The binder, a nanobody, covered a patch of helix, strand and loop on the lasso peptide biosynthesis B2 protein from Actinomycetes. Much of this surface was nonpolar, including a phenylalanine on one loop, with a few charged side chains mixed in.

Target sequence: MIAVGAARLLSGLKPVKVCAVLAFLRRGARPATEGQVLDARRAIVSASLRCAGLACLQRSLAVALLCRSRGVWPTWCTGVRTSPFDAHAWVEVAGKPVGEPYPADHYRKILTVPPLSEDR

Starting nanobody: EVQLVESGGGLVQPGGSLTLSCAASGSTFSDLSMAWYRQAPGKKRELVAGINFLDYIDYMDSVKGRFTISRDNAKNSVYLQMNSLRAEDTAVYYCAATDSSGPPTQYWGQGTLVTVSS

A model of the two together, with the target as the first chain:
């Protein structure tokens, strides 16, 4: 719940500020494994059952924040499409989206915050 | 459910300006990706401009530098400022919203007619 609450607050900020906060928070964290990200994602989805249908931005932020509280960091991603015009936010491990039905190139990435020990 | 209401269409001379507005209701506006599409008679509906929930903006090539999209989350509205209008801009303009919180769902307004004629 704490991670979900913090993610809701962050989602109210401009995207540039969200990225700046995440870039600061990732400091000191190890890159997350896929299993760690899946565990965090399951916890976030379970904790928000009463808030079913978390926006992808809030969900991706909550996953990243929970991972950070566990000493690890996934790559946080946002991307866009033009047909239809939409956007998405998600997390990746080693270039693979975690918990998403689409491959990595389904959206064109526009903002990313990877772990510091892994250049993107 | 998202409901979209367009306004601001009308008849204008070439070189003139119009501002289109789209008011959204029924969902959290700040989570929506908003776009303007247009459809001229006998043509396919085409993306004119979009602004997503991350404030990323895209324009079709023929309107770059002439049209500006913006959003006001406090008013649940998106705007299309159209300057230097040309006859080729004549079309019905539609506001669209995409909600990607679950499976992507797209919502459409009824459209507002813009006619550019001397």
């Amino acid at each position: 719940m704490i991670a979900v609450g913090a993610a809701r607050l962050l989602s109210g900020l401009k995207p540039v500020k969200v990225c700046a906060v995440l870039a600061f928070l990732r400091r000191g964290a190890r890159p997350a494994t896929e299993g760690q990200v899946l565990d965090a994602r399951r916890a976030i989805v379970s904790a928000s059952l009463r808030c079913a249908g978390l926006a992808c931005l809030q969900r991706s932020l909550a996953v990243a924040l929970l991972c950070r509280s566990r000493g690890v960091w996934p790559t946080w991603c946002t991307g866009v499409r033009t047909s239809p015009f939409d956007a998405h936010a998600w997390v990746e491990v080693a270039g693979k989206p975690v918990g998403e039905p689409y491959p990595a190139d389904h959206y064109r990435k526009i903002l990313t915050v990877p772990p510091l020990s892994e250049d993107r | 459910e998202v409901q979209l209401v367009e306004s601001g269409g009308g008849l204008v001379q070439p070189g003139g300006s119009l501002t289109l507005s789209c008011a959204a209701s029924g969902s959290t506006f700040s989570d929506l990706s908003m776009a303007w599409y247009r459809q001229a008679p006998g043509k396919k509906r085409e993306l004119v401009a979009g602004i997503n929930f991350l404030d990323y903006i895209d324009y079709m090539d023929s309107v770059k530098g002439r049209f500006t999209i913006s959003r006001d989350n406090a008013k649940n509205s998106v705007y299309l400022q159209m300057n230097s209008l040309r006859a080729e801009d004549t079309a019905v303009y539609y506001c669209a919203a995409t909600d990607s919180s679950g499976p992507p769902t797209q919502y459409w307004g009824q459209g507002t007619l813009v006619t550019v004629s001397s």

All structures were computed, as was every judgment that a mutation strengthened, weakened or preserved binding, and nothing was measured. Residues are numbered sequentially along each chain, without an antibody numbering scheme.

At the start, binder S33, A35, L47 and N52 surrounded target F85, while binder Y37 and T98 hydrogen-bonded to its backbone. In CDR2, binder F53, L54 and Y56 lay across the neighbouring helices and strands. Each step mutated the best design so far, called the parent sequence, and was compared with it.

## Step 1: position 50

Binder G50 in CDR2 only grazed target F85. The G to I substitution at position 50 reduced predicted affinity. The variant could not be placed reliably on the target, but a branched side chain may have crowded the phenylalanine.

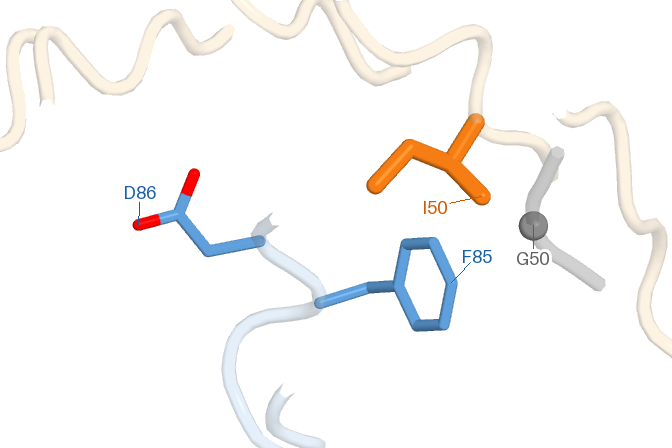
G to I at position 50 near target F85 and D86, with the old side chain gray, the new one orange and target residues blue. The close-ups each come from a single predicted structure, whose polar contacts are dashed; some don't hold up in repeat predictions, and the text doesn't count them.

## Step 2: position 106

The binder was altered by Q to R at position 106, where the CDR3 glutamine had brushed target P84. Its predicted grip stayed about as it was. Arginine rested against that proline while binder S33 lost contact with target D86, possibly an even trade.

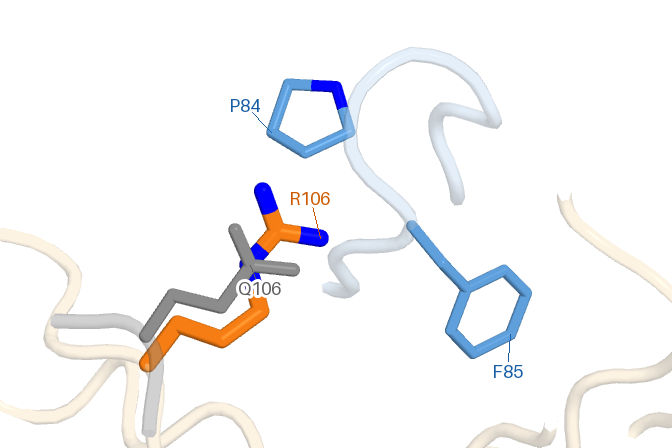
Q to R at position 106, with target P84 and F85.

## Step 3: positions 33, 58, 100 and 106

This step combined S to E at position 33, D to F at 58, S to F at 100 and Q to V at 106. Binder S33 had touched target F85 and D86, and S100 had hydrogen-bonded to the backbone of target A87. Binder D58 had skimmed target T82 and F85, and Q106 target P84.

The variant's computed affinity appeared far lower than that of the parent sequence. No dependable pose emerged. Glutamate may have repelled target D86, and phenylalanine lacked serine's hydrogen-bonding hydroxyl, but neither effect was isolated.

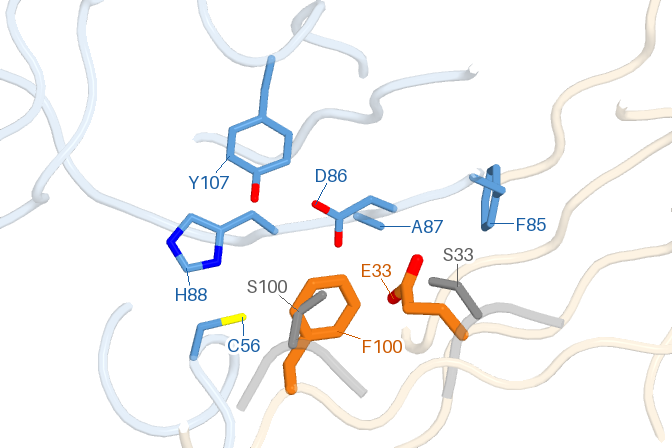
S to F at position 100 and S to E at 33, with target C56, F85, D86 and A87.

## Step 4: positions 33, 52, 58 and 101

The mutations were S to P at position 33, N to Y at 52, D to N at 58 and S to G at 101. Binder S33 had met target F85 and D86, N52 target F85 and A87, and S101 target A55, while D58 made only glancing contact.

Together the substitutions reduced predicted affinity. The pose was uncertain. Tyrosine may have been too large beside target F85, or proline and glycine may have disturbed the binder's loops.

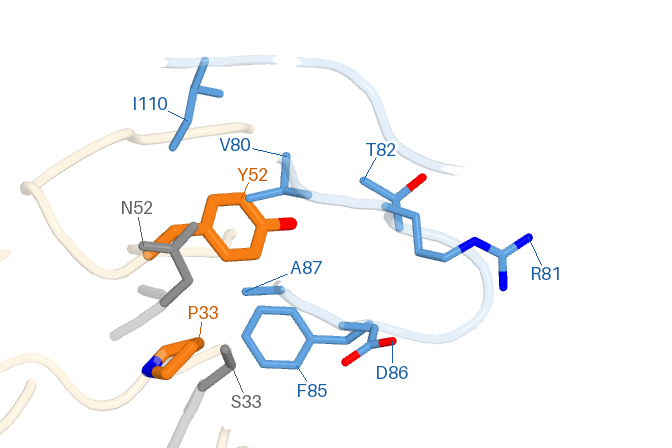
N to Y at position 52 and S to P at 33, with target V80, F85, D86 and A87.

## Step 5: position 55

The binder received D to E at position 55, a CDR2 site just within reach of target K14 and P15. Its modelled hold was essentially unchanged. The longer glutamate formed a salt bridge with target K14, but such pairs often gain little when water competes for both charges.

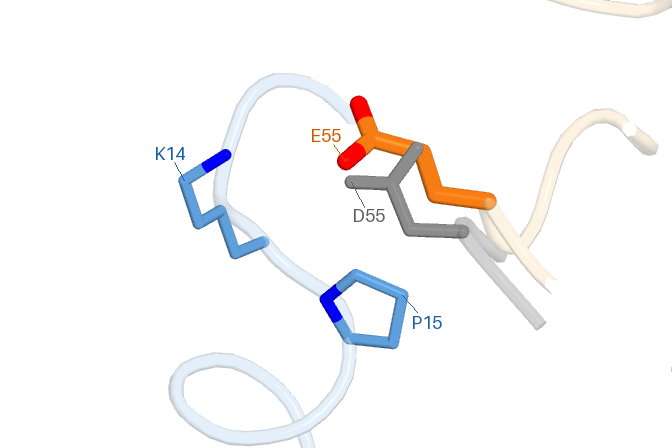
D to E at position 55, with target K14 and P15.

## Step 6: positions 52, 58, 98 and 106

This variant carried N to T at position 52, D to K at 58, T to V at 98 and Q to E at 106. Binder N52 had touched target F85 and A87, while T98 had met target D86 and hydrogen-bonded to the F85 backbone. The other two had made little contact.

Its predicted affinity seemed level with that of the parent sequence. Binder T52 kept the asparagine's partners, K58 met target T82 and F85, V98 met target P84 and D86, and E106 also reached P84. However, position 98 lost its hydrogen bond, binder S33 left target F85, and binder Y56 switched its hydrogen bond from target R108 to T78. Gains and losses may have cancelled.

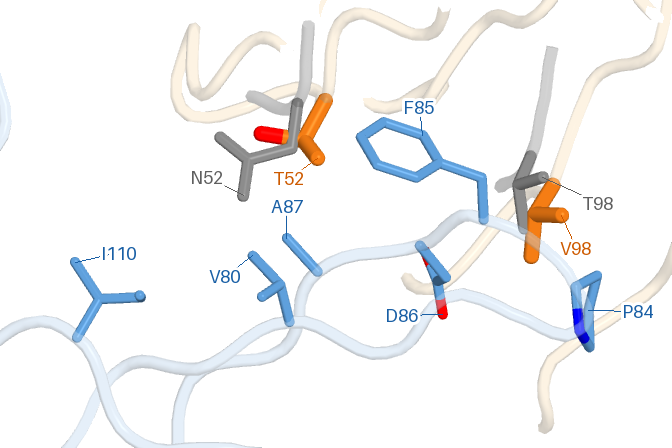
N to T at position 52 and T to V at 98, with target P84, F85, D86 and A87.

## Step 7: position 33

Binder S33 in CDR1 sat against target F85 and D86. The S to T substitution at position 33 lowered predicted affinity. No trustworthy pose resulted, though sensitivity to one added methyl group suggested a tight space.

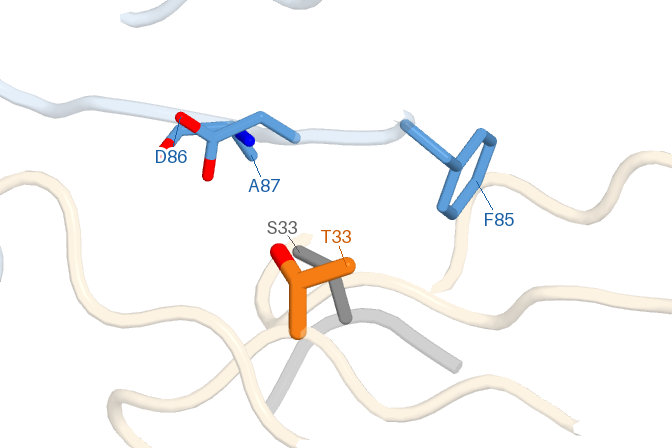
S to T at position 33, with target F85, D86 and A87.

## Step 8: positions 53 and 100

The binder was changed by F to N at position 53 and S to K at 100. Its F53 had covered target C56, L57, A87 and H88, and its S100 had hydrogen-bonded to the A87 backbone.

Its predicted grip loosened greatly, leaving the pose unresolved. Loss of the aromatic surface, a long lysine in place of a small serine, or both could have been responsible.

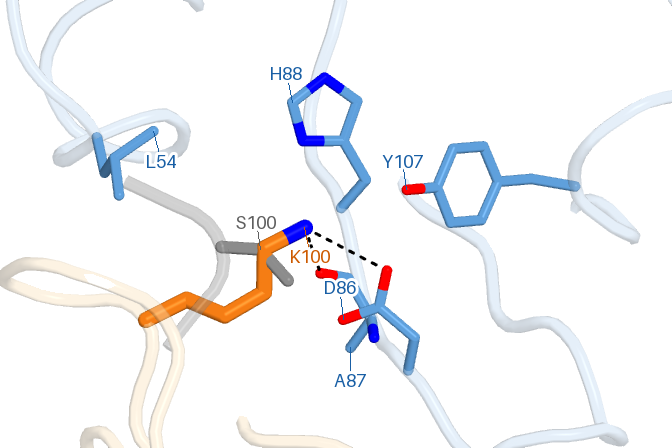
S to K at position 100, with target D86, A87, H88 and Y107.

## Step 9: position 35

The mutation A to D at position 35 replaced a methyl group lying against target F85. Computed affinity appeared lower than for the parent sequence. The variant had no reliable placement, but burying a carboxylate beside a nonpolar ring was probably costly.

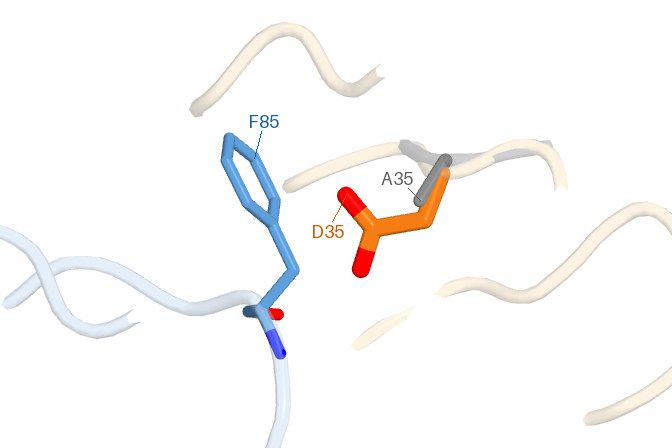
A to D at position 35, laid onto the earlier design's pose beside target F85.

## Step 10: position 55

Binder D55 lay at the fringe of target K14 and P15. The D to L substitution at position 55 was neutral for predicted affinity. Leucine found no lasting partner, and binder S33 lost contact with target D86. Together with step 5, this suggested a tolerant edge position.

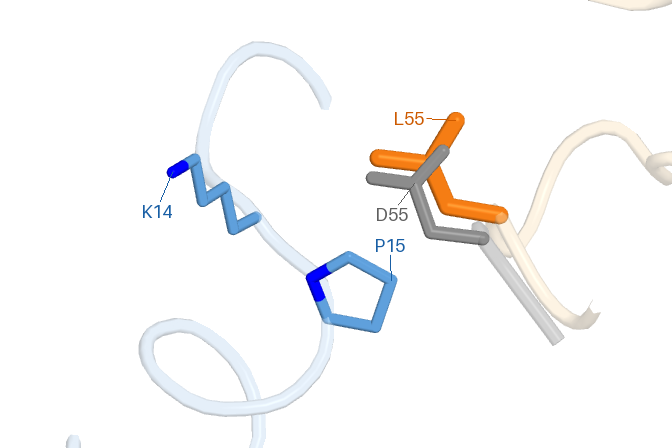
D to L at position 55, with target K14 and P15.

## Step 11: position 58

The binder, still the starting sequence, was altered by D to K at position 58, where aspartate had skimmed target T82 and F85. Its predicted grip tightened, and the variant became the parent sequence. Lysine lay against target T82, so its longer reach may have helped, as may removal of the negative charge. The accompanying mutations in step 6 had apparently masked this benefit.

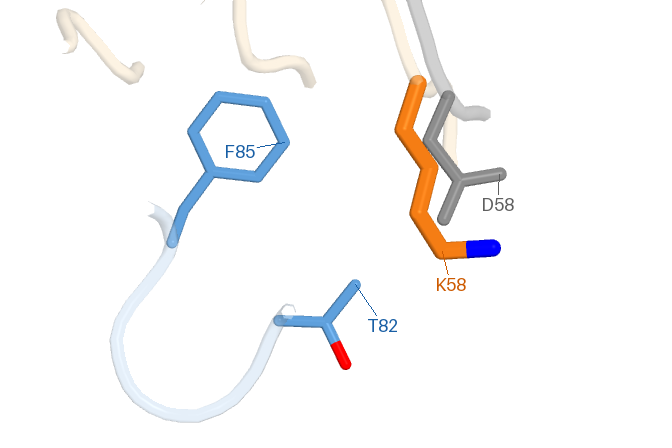
D to K at position 58, with target T82 and F85.

## Step 12: position 58

The mutation K to L at position 58 replaced the lysine resting on target T82. Modelled affinity seemed lower than that of the parent sequence. The pose was unclear, but the result suggested that nonpolar bulk could not replace lysine's length or charge.

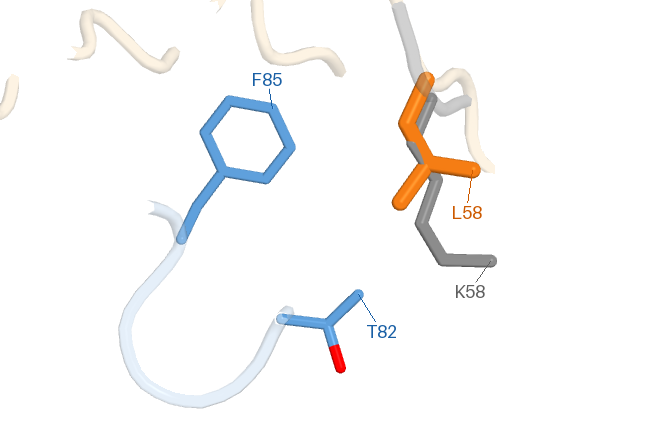
K to L at position 58, with target T82 and F85.

## Step 13: position 101

In the parent sequence, the backbone of binder S101 hydrogen-bonded to target R59. The S to L substitution at position 101 reduced predicted affinity. Leucine settled against target L54 and A55, but that bond disappeared, as did one between binder S100 and target D86. The nonpolar contact apparently failed to repay these losses.

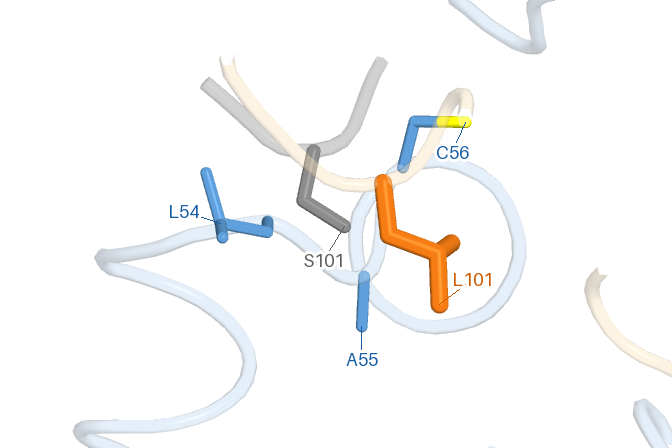
S to L at position 101, with target L54, A55 and C56.

## Step 14: positions 52 and 106

The binder took N to T at position 52 and Q to R at 106. Its asparagine had touched target F85 and A87, and its glutamine had grazed target P84.

Its modelled hold strengthened, and both mutations were carried forward. Threonine kept the same partners, arginine leaned on target P84, and binder Y56 regained contact with target I110. Arginine alone had been neutral in step 2, hinting at a role for the compact threonine, but that was in a different parent sequence.

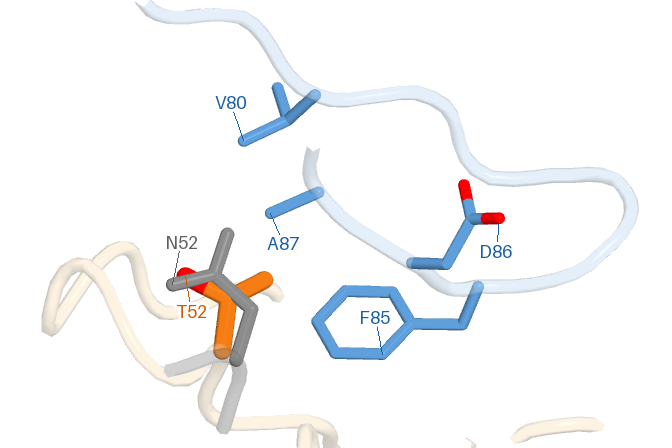
N to T at position 52, with target V80, F85, D86 and A87.

## Step 15: positions 34 and 52

This step paired M to L at position 34 with T to L at 52. Binder M34 had scarcely reached target F85, whereas T52 sat against target F85 and A87.

Predicted affinity appeared far below that of the parent sequence, and no convincing pose was found. As with tyrosine in step 4, a larger residue at 52 may not have fitted, although neither was tested alone.

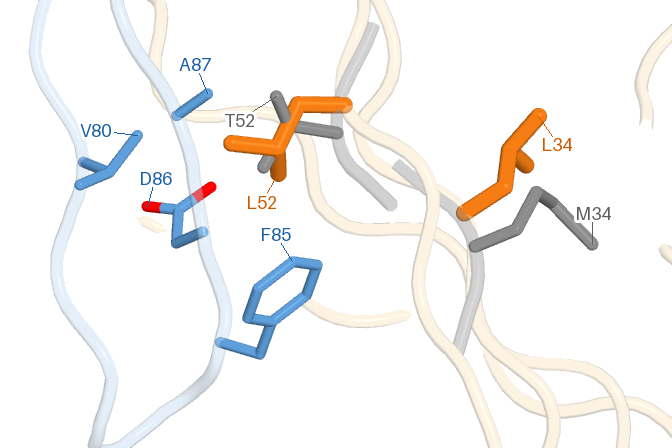
T to L at position 52 and M to L at 34, with target V80, F85, D86 and A87.

## Step 16: position 31

Binder D31 in CDR1 rested on target A55. The D to L substitution at position 31 weakened predicted binding. Leucine made no consistent contact, so the mutation seemingly removed an interaction without supplying another.

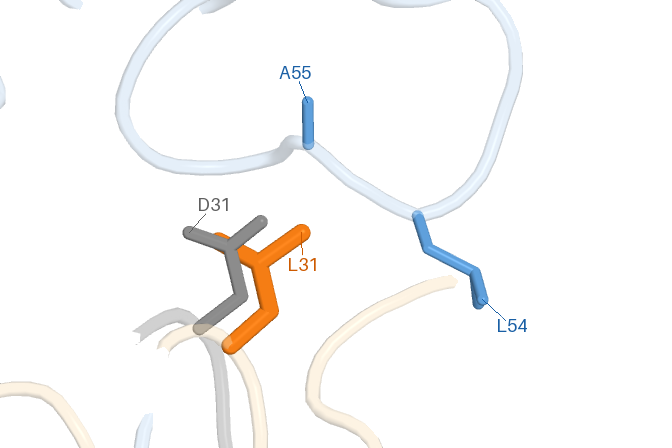
D to L at position 31, with target L54 and A55.

## Step 17: positions 34, 54, 58 and 106

The binder was altered by M to Y at position 34, L to S at 54, K to S at 58 and R to L at 106. Its L54 had spanned target P15, L57, T78 and A87. Binder K58 had met target T82, R106 target P84, and M34 had brushed target F85.

Its predicted grip became much looser. Binder S54 retained only target P15, and the other new residues hardly touched the target. Binder S33 and S101 picked up target F85 and L54 respectively, but probably could not offset packing lost at several sites.

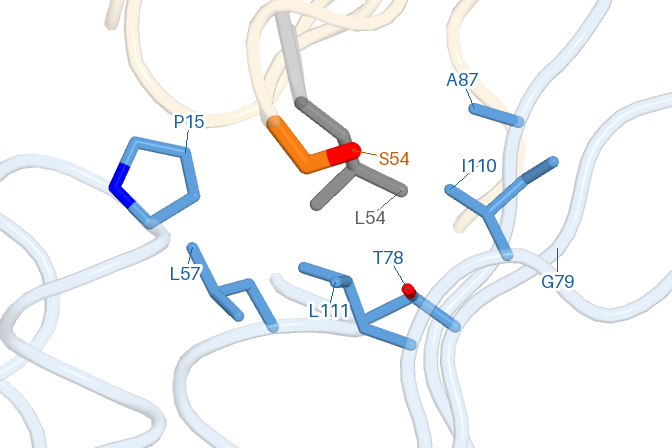
L to S at position 54, with target P15, L57, T78 and A87.

## Step 18: positions 31, 34, 54 and 98

The mutations were D to L at position 31, M to L at 34, L to I at 54 and T to V at 98. Binder D31 had touched target A55, M34 had grazed target F85, and L54 had covered target P15, L57, T78 and A87. Binder T98 had met target D86 and hydrogen-bonded to the F85 backbone.

The variant's computed affinity appeared higher, and it became the parent sequence. Binder I54 lay on target strand residues T78, V80 and I110, and L31 reached target A55 and Q58. Binder V98 kept target D86 but gave up the hydrogen bond, while L34 remained marginal. Binder D55 also gained target P15, and S100 nestled against target C56, hydrogen-bonding to its backbone.

Leucine at 31 had been unfavourable alone, so the gain depended on at least one other mutation, perhaps through a small resettling of the loops.

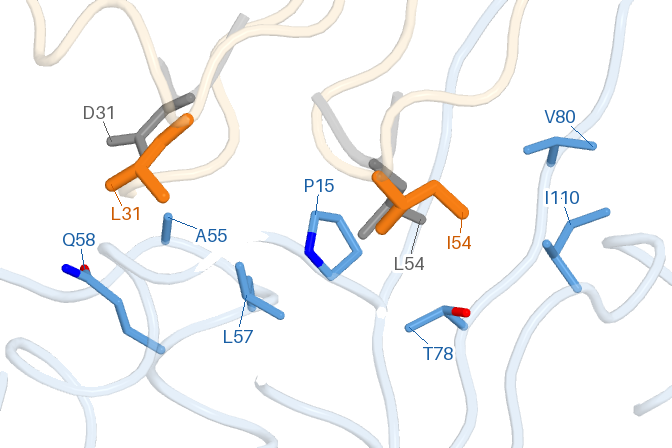
L to I at position 54 and D to L at 31, with target A55, Q58, T78, V80 and I110.

## Step 19: position 50

The binder was changed by G to V at position 50, where glycine lightly touched target F85. Its predicted grip slackened sharply. Valine pressed on the ring, but binder Y56 lost target F85, K58 lost target T82 and L31 lost target Q58. Added bulk probably pushed the surfaces apart, consistent with step 1.

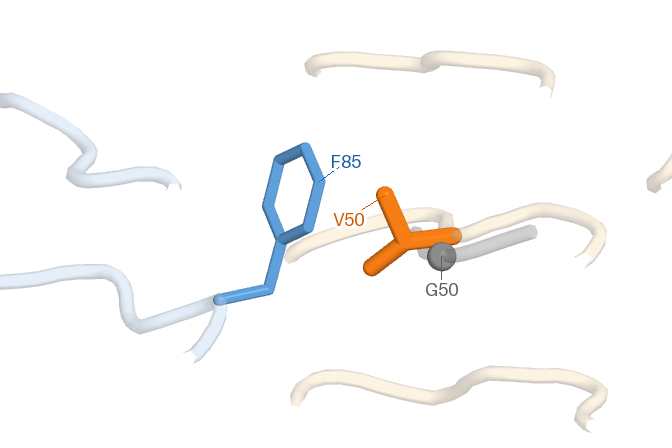
G to V at position 50, with target F85.

## The resulting design

The best design came from step 18, and its predicted binding was far better than that of the starting nanobody. It carried D to L at position 31, M to L at 34, N to T at 52, L to I at 54, D to K at 58, T to V at 98 and Q to R at 106. Confidence in its modelled interface was moderate.

Final sequence: EVQLVESGGGLVQPGGSLTLSCAASGSTFSLLSLAWYRQAPGKKRELVAGITFIDYIKYMDSVKGRFTISRDNAKNSVYLQMNSLRAEDTAVYYCAAVDSSGPPTRYWGQGTLVTVSS

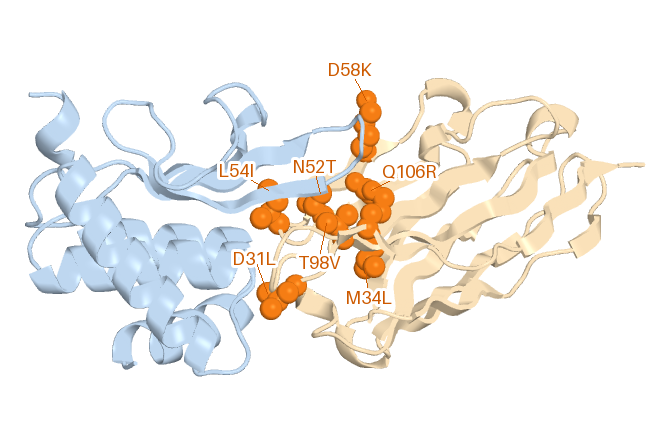
The final complex, with the target pale blue, the binder pale orange and side chains that differ from the start as orange spheres.

## What the predictions favoured

The predictions favoured a binder that enclosed target F85 while leaving it room. Binder L47, T52, Y56 and K58 lined that site, with glycine at 50 preferred to valine or isoleucine, serine at 33 to threonine, and alanine at 35 to aspartate. Lysine at 58, reaching target T82, was the only mutation to improve predicted binding on its own.

Beside this site, the favoured design used aromatic and aliphatic CDR2 side chains: F53 over target C56, L57, A87 and H88, and I54 and Y56 over target V80 and I110, with Y56 also hydrogen-bonding to target R108. CDR3 did best with small serines at 100 and 101. Binder L31, T52, I54, V98 and R106 were supported only in combinations, while position 55 tolerated both glutamate and leucine.

The predictions argued against added bulk at binder positions 33 and 50, an acid at 35, and leucine at 58 or 101. Less directly, combined mutations warned against large residues at 52 or 100 and small polar ones at 53 or 54.